# Editing a minibinder against MutH

The target, DNA mismatch repair protein MutH from Actinobacillus pleuropneumoniae serotype 5b: MQLSTFSHSEDELLKKANWLAGFTLGEIAHQLNIDVPLDLRRDKGWVGQLIETALGAKAGSKPEQDFAHLGIELKTIPINHKGFPLETTFVSLAPLTQNTGITWQTSHVRHKLQKVLWIPVQGERHIPVAERHIGQPILWEPSCEQEQQLKNDWEELMEYIIFGRLNEINATLGEVLQLRPKGRNRRSLTAAVNQQGERVQSLPLGFYLRKQFTAEILQNFLRSPL

The starting minibinder, 87 residues long: MKFDLFKAFFAGFSRKSIGKEDIEAVKKGLEEFSDEEVDSFIRKIEVLVSNDGDDDDFGNFSEKMKKKSKKTKKDLKKLLKEVKKLR

Computed backbone of the complex, before any changes:
């Protein structure tokens, strides 16, 4: 079993992920001949990309899962010294146009969250990137309750989008799933539709999981049977 | 769930060897768990310890990384031994 090789089975993927646990990002990056940035402010996706590479992910065209042949999405979670998530977790872009007829069952959010391999990683800023440790992997599927929470939030948030209520969208909407801008500059603007049905320009929006939701995933892992 | 349990588990696993303080924090956190939940926790550690992958199977890893992996597995065995005393 070698790093960066294709994982043919769920068992092989999990063995590799368990093998990473306890190493630093610097140790893995060095093994893969990848430069480590001094900080992540200009390389926000670097940790996820490193772990994807180490596990042999075939990350291609969106909206495909990182391990599509296994039905598994890889997600890294930066955690503090108590194991609590430091950030919300990006799931997928929100469809700001051509969104009629999309249901929860056909949504990219549901597709991306069907089965997730969670990789906790040290994320506190005082720790140099190369010295941050990789934690225990967690293979997760939503419970019936979790899926219902996600579905309810997704439907509520999509109503705002479908009816063009873009100015009313903010980070307080949704219990476990929220909409946030996925970009901060004008070259990232995309088409959207306002309340008058007019085509306008908007920052892309993404669906994100709230920190408390991912915190519960990590905590429930310790209590739940395999 | 107590943050101390989560801290000890991830800190000991992700930062350095699992020491006596980490083991005691895990044991204290498990006091809130039912017997069934403690058994589930033990089984998770057993899976990590019994990982069929030998360090030699990772042919592209340095000797330093292989040594660190063996140390981590040894520390998990110590944790497992102490937690099993709660059964």
């Amino acid at each position: 079993m070698q790093l960066s090789t294709f994982s043919h089975s769920e068992d092989e993927l999990l063995k590799k992920a368990n093998w990473l646990a306890g190493f630093t990002l610097g140790e893995i990056a060095h093994q893969l001949n990848i430069d480590v940035p001094l900080d992540l402010r200009r390389d926000k996706g670097w940790v996820g990309q490193l772990i994807e590479t180490a596990l042999g992910a075939k990350a291609g065209s969106k909206p495909e899962q990182d391990f599509a042949h296994l039905g598994i999405e890889l997600k890294t979670i930066p955690i503090n010294h108590k194991g609590f998530p430091l950030e919300t977790t990006f799931v997928s872009l929100a469809p700001l146009t051509q969104n009629t007829g999309i249901t929860w069952q056909t949504s990219h959010v549901r597709h991306k969250l069907q089965k997730v391999l969670w990789i906790p990683v040290q994320g506190e800023r005082h720790i140099p990137v190369a010295e941050r440790h990789i934690g225990q992997p967690i293979l997760w599927e939503p419970s019936c309750e979790q899926e219902q929470q996600l579905k309810n939030d997704w439907e509520e948030l999509m109503e705002y989008i479908i009816f063009g209520r873009l100015n009313e969208i903010n980070a307080t909407l949704g219990e476990v799933l929220q909409l946030r801008p996925k970009g901060r500059n004008r070259r990232s603007l995309t088409a959207a539709v306002n309340q008058q049905g007019e085509r306008v320009q908007s920052l892309p929006l993404g669906f994100y999981l709230r920190k408390q939701f991912t915190a519960e995933i990590l905590q429930n892992f310790l209590r739940s049977p395999l | 769930m107590k943050f101390d349990l989560f801290k000890a588990f991830f800190a000991g696993f992700s930062r350095k060897s699992i020491g006596k303080e980490d083991i005691e924090a895990v044991k204290k956190g498990l006091e809130e768990f039912s017997d069934e939940e403690v058994d589930s926790f033990i089984r998770k550690i057993e899976v990590l310890v019994s990982n069929d992958g030998d360090d030699d199977d990772f042919g592209n890893f340095s000797e330093k990384m292989k040594k660190k992996s063996k140390k981590t597995k040894k520390d998990l065995k110590k944790l497992l031994k102490e937690v099993k005393k709660l059964r």

The site spanned neighbouring patches of MutH. The target's C-terminal helix and tail, from Leu218 to Leu226, met binder helices 1 and 3. Target strands and loops around Lys82, Pro120, His133 and Gln136 faced helix 1 and its flanking loops. A patch around target Trp19, Phe23 and Gln31 received helix 4 and the loop before it.

Every structure and binding outcome here was computed rather than measured. Each round applied several edits to the current lead, the best design up to that point.

## The C-terminal helix and nearby strands

Round 1 combined Phe6→Gly in helix 1 with Ser40→Asn in helix 3, and the predicted effect on binding was favorable. Phe6 had rested against target Gly83, Leu218, Gln219 and Leu222; glycine traded that packing for a backbone hydrogen bond with target Lys82. Ser40 had only grazed target Arg223 through Pro225, whereas the longer asparagine settled against them and hydrogen-bonded to the Arg223 backbone. Either edit could have been responsible, and both passed into the current lead.

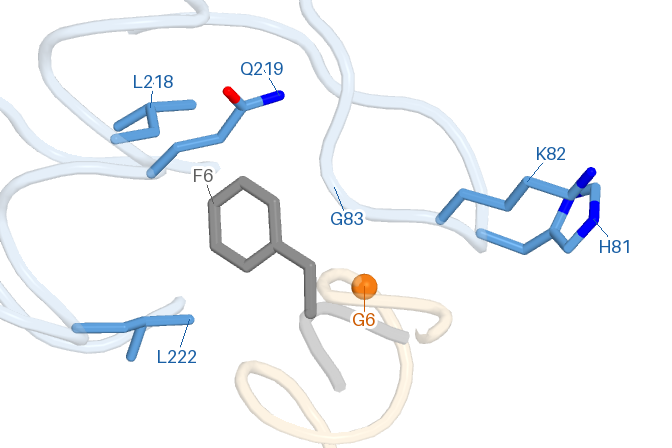
Phe6→Gly near target Lys82 and Leu222, with the old side chain gray, the new one orange and target residues blue. Each close-up shows one of several predicted models, with close polar atoms joined by dashes; the text goes by what most predictions agree on, which may be fewer bonds.

Round 2 tried Ser14→Tyr, Phe33→Gln, Lys44→Val and Met65→Val. This binder was predicted to stick far worse than the current lead. It could not be placed reliably, leaving only the old contacts as clues. Lys44, in helix 3, had hydrogen-bonded to the backbone of target Phe221 and Ser224, which valine's side chain cannot do. Binder Phe33 and Met65 had covered target Leu222 and Phe23, respectively, so nonpolar packing may also have suffered.

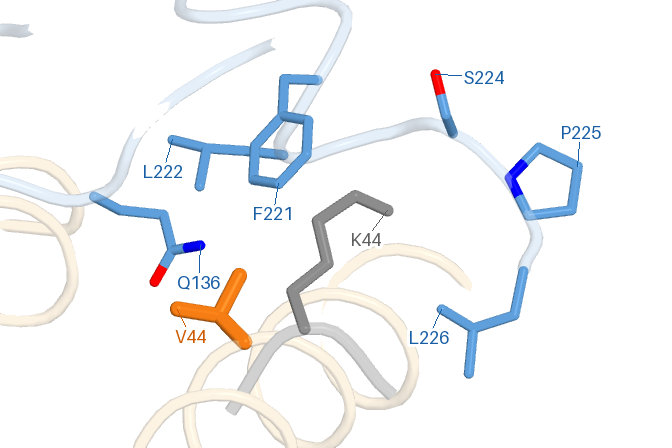
Lys44→Val near target Gln136, Phe221 and Ser224.

Round 3 brought Phe10→Tyr, Asn40→Tyr and Lys44→Thr, which would be expected to compromise binding severely. No dependable pose emerged. Phe10, just after helix 1, had touched target Ile79, where an added hydroxyl might fit poorly. Bulky tyrosine and short threonine may also have broken helix 3's hydrogen bonds to the target backbone.

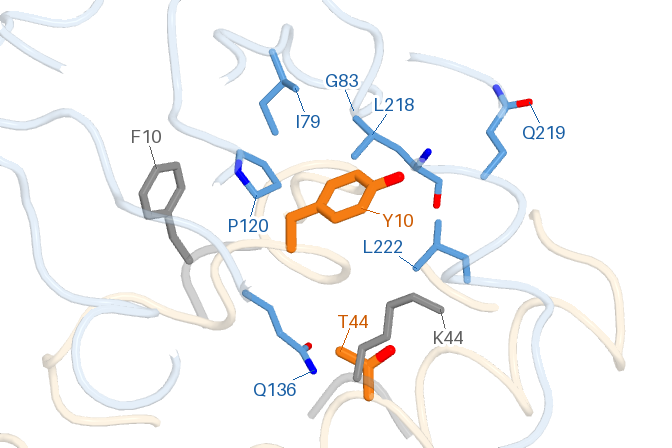
Phe10→Tyr and Lys44→Thr near target Ile79, Gln136 and Leu222, with the old binder laid onto the new pose.

In round 4, the computed effect of Lys44→Asn, Asp57→Val and Asn60→Glu was detrimental. Asn44 still bonded to target Phe221 but no longer to Ser224 or Gln136, and the binder shifted. In the loop before helix 4, Val57 gained packing against target Lys15 and Trp19, while Glu60 lost a backbone hydrogen bond to target Gln31. The losses apparently outweighed the gains.

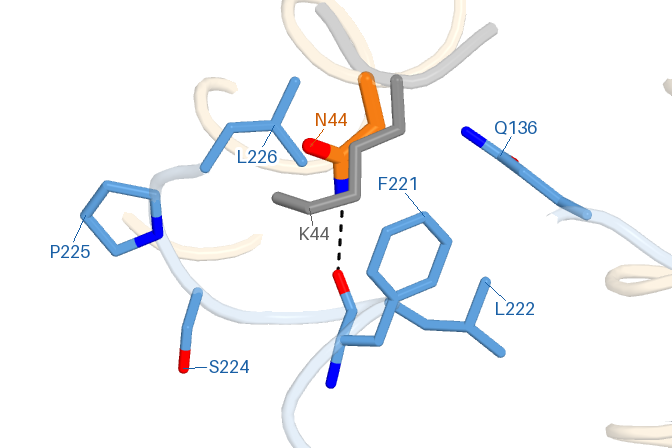
Lys44→Asn near target Phe221, Ser224 and Leu226.

The round 5 binder, bearing Phe13→Met, Gly59→Gln and Lys68→Asn, probably stuck less well than the current lead, by prediction. In the loop after helix 1, Met13 touched target Ala21 instead of Gly22 and lacked the old backbone bond to target His133. In helix 4, Asn68 replaced a salt bridge to target Glu27 with a hydrogen bond, plausibly a poorer match for an acidic partner. Gln59 made no lasting contact.

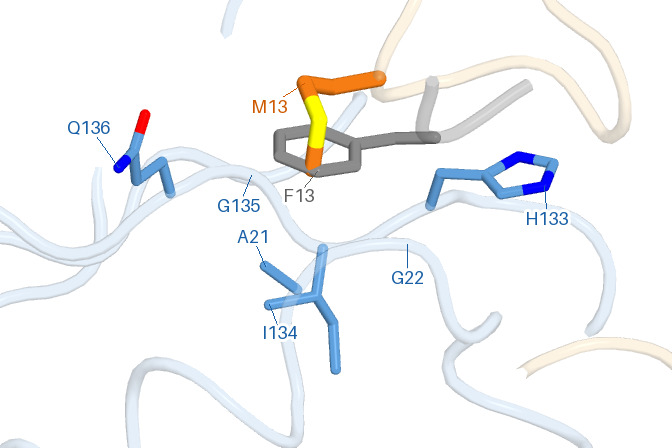
Phe13→Met near target Ala21, Gly22 and His133.

Round 6 introduced Ala8→Glu, Phe9→Met and Asn40→Glu, with which binding would be expected to fall sharply. Phe9, in helix 1, had lain against target Gln136, Phe221 and Leu222; neither Met9 nor Glu8 held a contact. Glu40 lost the bond to the target Arg223 backbone, presumably because a carboxylate cannot donate a hydrogen bond as an amide can. The binder also moved, taking its Phe33 off target Leu222 and Arg223.

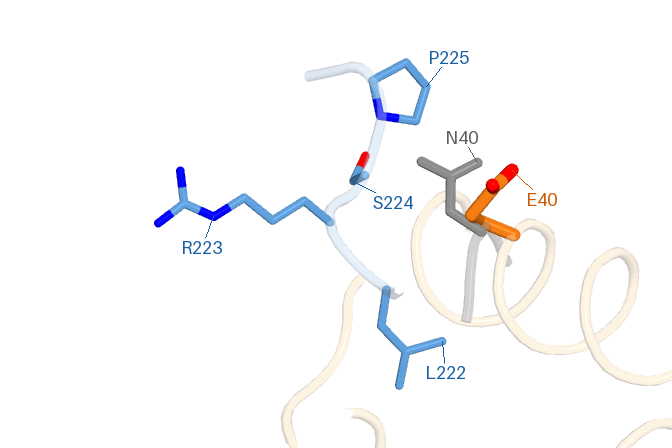
Asn40→Glu near target Arg223, Ser224 and Pro225.

## The Trp19 patch

Round 7 paired the loop edits Phe58→Thr and Asn60→Ser, and their predicted effect was neutral. Threonine leaned on target Trp19, which phenylalanine had only brushed. Ser60 kept the hydrogen bond to target Gln31, which used the binder's backbone and so perhaps tolerated another small polar side chain.

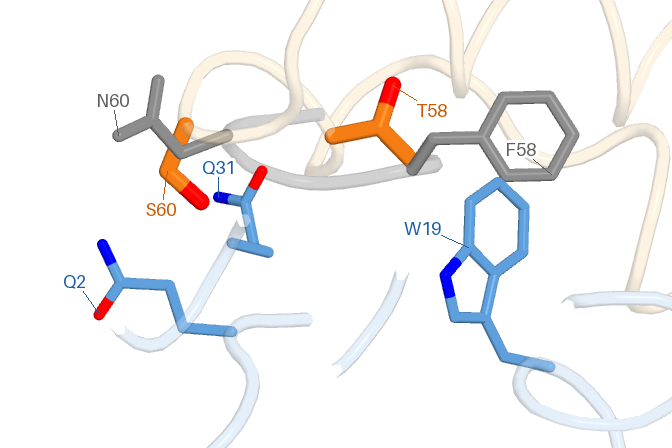
Asn60→Ser and Phe58→Thr near target Gln2, Trp19 and Gln31.

With Leu5→Gln, Val47→Asp and Phe61→Leu, the round 8 binder was modelled to stick about as well as the current lead. Gln5 let go of target Leu222, Asp47 met target Leu226, and Leu61 exchanged target Leu3, Phe23 and Gln31 for Trp19. The pose changed, and new contacts, including a salt bridge from binder Asp4 to target Arg223, may have offset the lost packing.

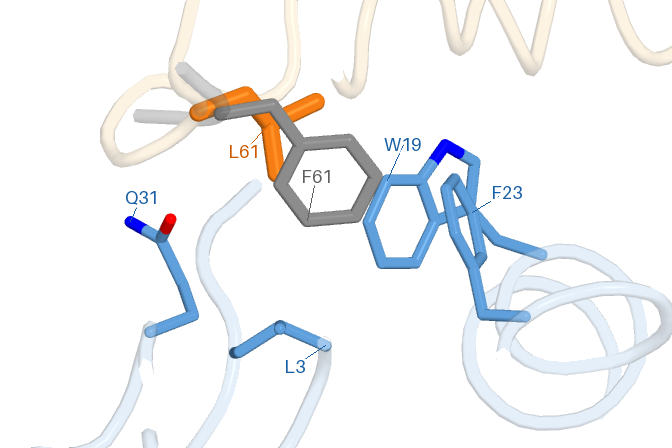
Phe61→Leu near target Leu3, Trp19, Phe23 and Gln31.

Round 9's loop edits, Ser14→Tyr, Asp57→Tyr and Phe58→Val, would be expected to leave binding essentially untouched. Tyr14 hydrogen-bonded to the target Ala21 backbone, Tyr57 reached target Met1, Lys15 and Trp19, and Val58 also met Trp19. Their predecessors had hardly touched MutH. However, binder Lys44 and Leu48 lost contact with target Gln136, possibly cancelling the gains.

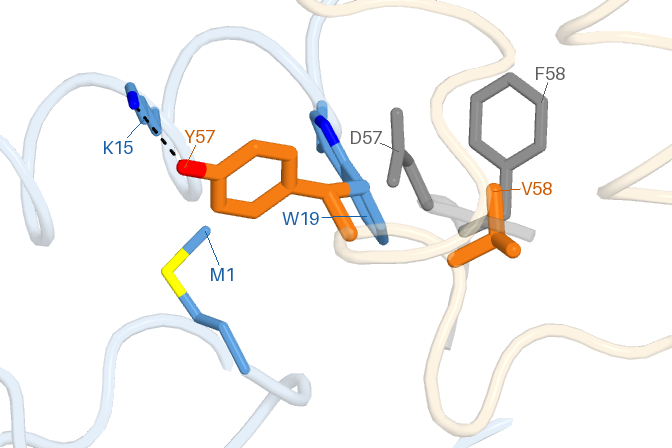
Asp57→Tyr and Phe58→Val near target Met1, Lys15 and Trp19.

## The tail and the His133 edge

In round 10, Phe13→Asp and Lys44→Arg had a neutral computed effect. Asp13 gave up the bond to target His133 and formed one with the Gly22 backbone. Arg44 preserved the hydrogen bonds to target Phe221 and Ser224, suggesting that another long, positively charged donor could serve the backbone carbonyls at this helix end.

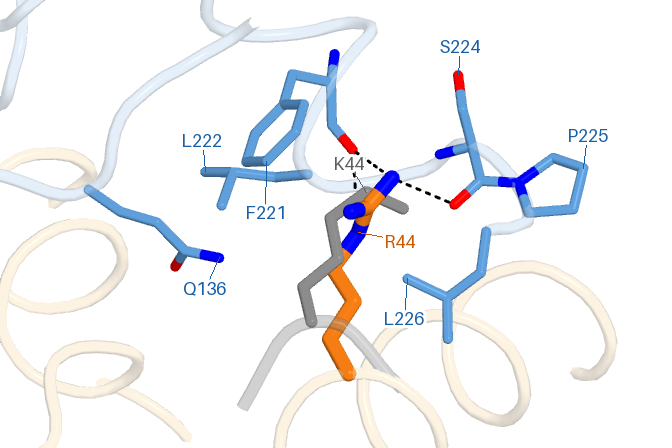
Lys44→Arg near target Phe221, Ser224 and Leu226.

The round 11 binder carried Asp4→Leu and Phe13→Ser and was predicted to hold about as well as the current lead. Leu4, in the N-terminal loop, lost aspartate's contact with target Lys82. Ser13 dropped the packing against target Gly22 but kept the backbone bond to His133, so the aromatic ring seemed dispensable.

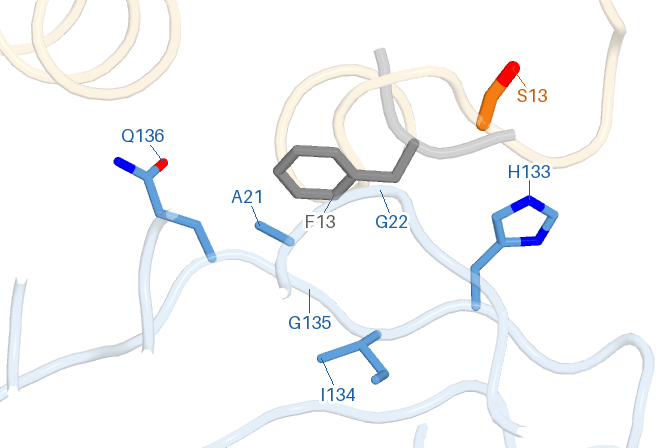
Phe13→Ser near target Ala21, Gly22 and His133.

Round 12 combined Phe13→Asp, Glu37→Gln, Asn40→Gln and Lys44→Arg, which would be expected to weaken binding greatly. There was no trustworthy pose. Since the edits at 13 and 44 had been tolerated together, suspicion fell on the other pair, both in helix 3. Gln37 lacked the charge for glutamate's salt bridge to target Arg223, and Gln40 may have carried its amide too far to bond with that residue's backbone.

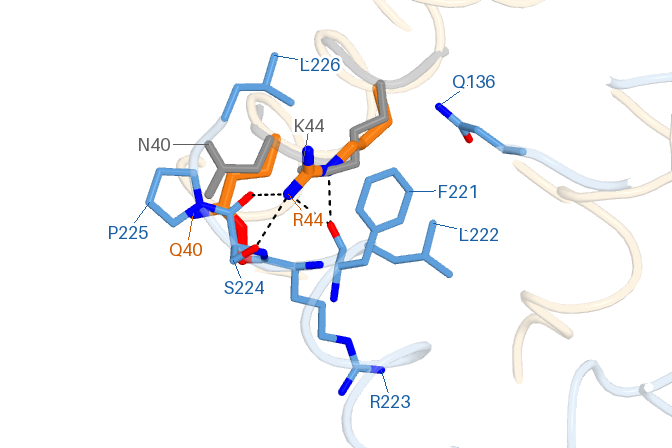
Lys44→Arg and Asn40→Gln near target Phe221, Arg223 and Ser224.

In round 13, the predicted effect of Glu37→Leu, Lys44→Phe and Phe58→Asp was strongly detrimental. The binder's placement was again uncertain. Leucine could not pair with the charge of target Arg223, nor could a phenyl ring replace lysine's hydrogen bonds, so helix 3 may have lost its polar hold on the tail.

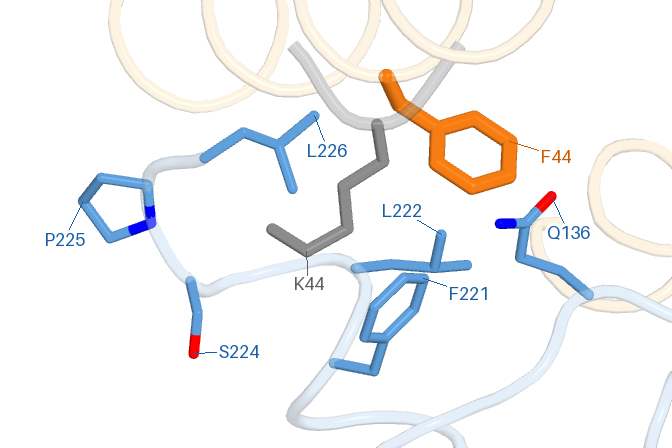
Lys44→Phe near target Phe221, Ser224 and Leu226.

Round 14 tried Phe3→Ser, Phe13→Ser and Thr72→Ile. This binder was predicted to stick better, and it became the current lead. Ser3 met target Lys82, and Ile72, in helix 4, lay against target Gly22 and Phe23; neither position had held a contact in the previous lead. Ser13 only skimmed target Gln122 and His133. A nonpolar side chain beside the Phe23 ring offered a plausible explanation, although no variant isolated it.

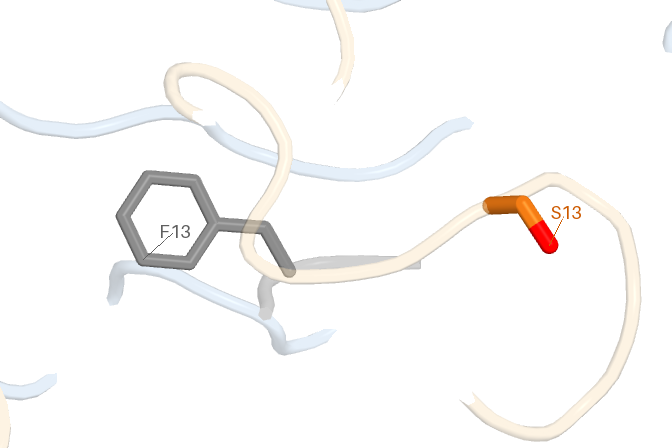
Phe13→Ser, with the old binder laid onto the new pose and no target residue near enough to draw.

## The Lys15 to Trp19 helix

Round 15 introduced Arg43→Ala, Asn51→Ile, Asp56→Val and Phe61→Ile, which would be expected to improve binding slightly. In the loop after helix 3, Ile51 traded a hydrogen bond to the target Lys15 backbone for packing against Trp19, while staying on Asn18. Val56 reached target Lys15 and Lys16, where aspartate had found no steady partner, perhaps using the lysines' hydrocarbon stems. Ile61 kept target Trp19 but lost Leu3, and position 43 stayed peripheral. All four edits entered the current lead.

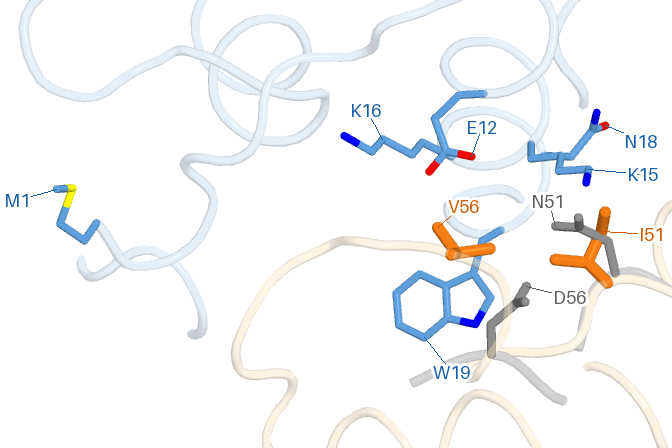
Asn51→Ile and Asp56→Val near target Lys15, Lys16, Asn18 and Trp19.

## From the tail to Ile79

In round 16, the computed effect of Asn40→Gln, Lys44→Phe, Phe58→Asp and Ile61→Val was severely detrimental. Gln40 and Phe44 still touched the target, but their hydrogen bonds were gone and the binder had shifted. Asp58 abandoned target Leu3, Lys16, Trp19 and Leu20 for Gln2, while Val61 stayed on Trp19. Lost hydrogen bonds and lost aromatic packing could both have contributed.

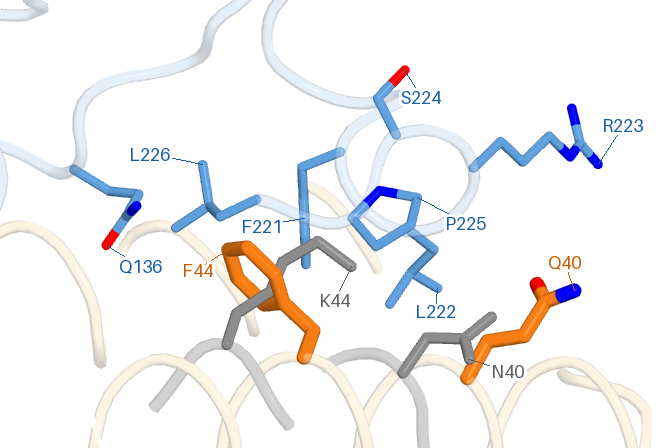
Lys44→Phe and Asn40→Gln near target Gln136, Phe221 and Arg223.

Bearing Phe9→Tyr, Glu37→Gln, Phe41→Tyr and Lys44→Arg, the round 17 binder was predicted to stick about as well as the current lead, which it did not replace. Tyr9 kept phenylalanine's packing and added a hydrogen bond to the target Leu218 backbone. Tyr41 remained on target Leu222, and Arg44 still bonded to the tail. Gln37 lost its salt bridge with no evident net cost, pointing indirectly to Asn40→Gln as the likelier problem in round 12.

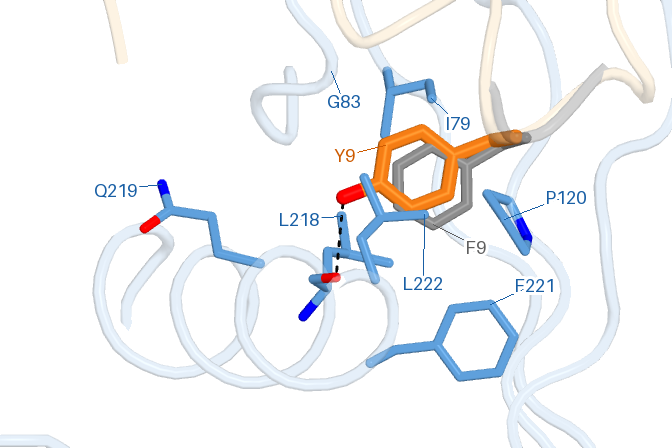
Phe9→Tyr near target Ile79, Pro120, Leu218 and Leu222.

Round 18 made Phe10→Ser, Leu48→Tyr, Val56→Trp and Ile72→Leu, with which binding would be expected to suffer badly. Phe10 had spread across target Ile79, Val121, Gln122 and His133 through Gly135; serine reached only Gly135 and Gln136. Leu72 lost target Phe23, and the pose changed. New contacts from Tyr48 to target Ala21 and from Trp56 to target Trp19 apparently could not compensate.

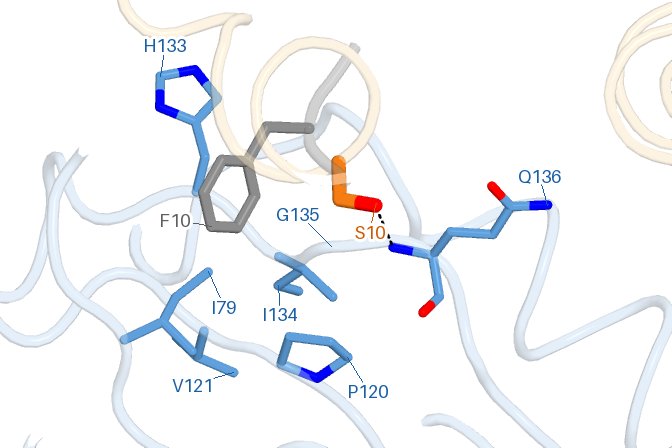
Phe10→Ser near target Ile79, Val121, Gly135 and Gln136.

## What MutH wants from a binder

The best design overall came from round 15, carried the edits of rounds 1, 14 and 15, and was predicted to bind far better than the start.

Its sequence: MKSDLGKAFFAGSSRKSIGKEDIEAVKKGLEEFSDEEVDNFIAKIEVLVSIDGDDVDFGNISEKMKKKSKKIKKDLKKLLKEVKKLR

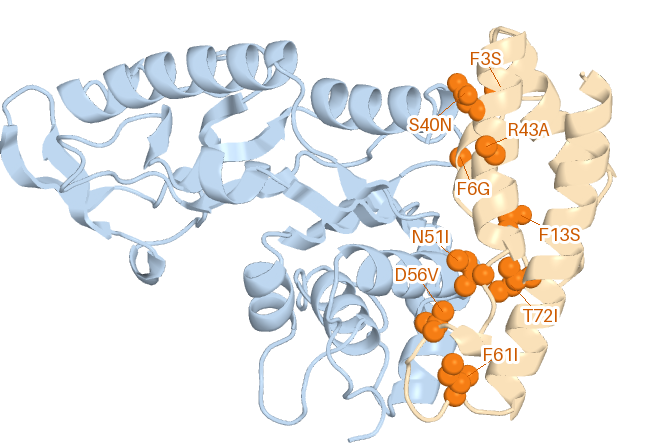
The final complex, with the target pale blue, the binder pale orange and side chains that differ from the start as orange spheres.

The predictions favored hydrogen-bond donors facing the target backbone from Phe221 to Ser224: asparagine at binder position 40, and lysine or arginine at 44. They also favored aromatic rings at binder positions 9 and 10, against the strands around target Ile79, and nonpolar side chains at 51, 56 and 72, along target Lys15 to Phe23. Small residues suited binder positions 3, 6 and 13, while 61 accepted several hydrophobic side chains.

Because edits came in groups, these preferences remained inferences. The predictions argued against replacing binder Asn40 with a larger residue, putting a short or aromatic side chain at 44, or removing the ring at 9 or 10.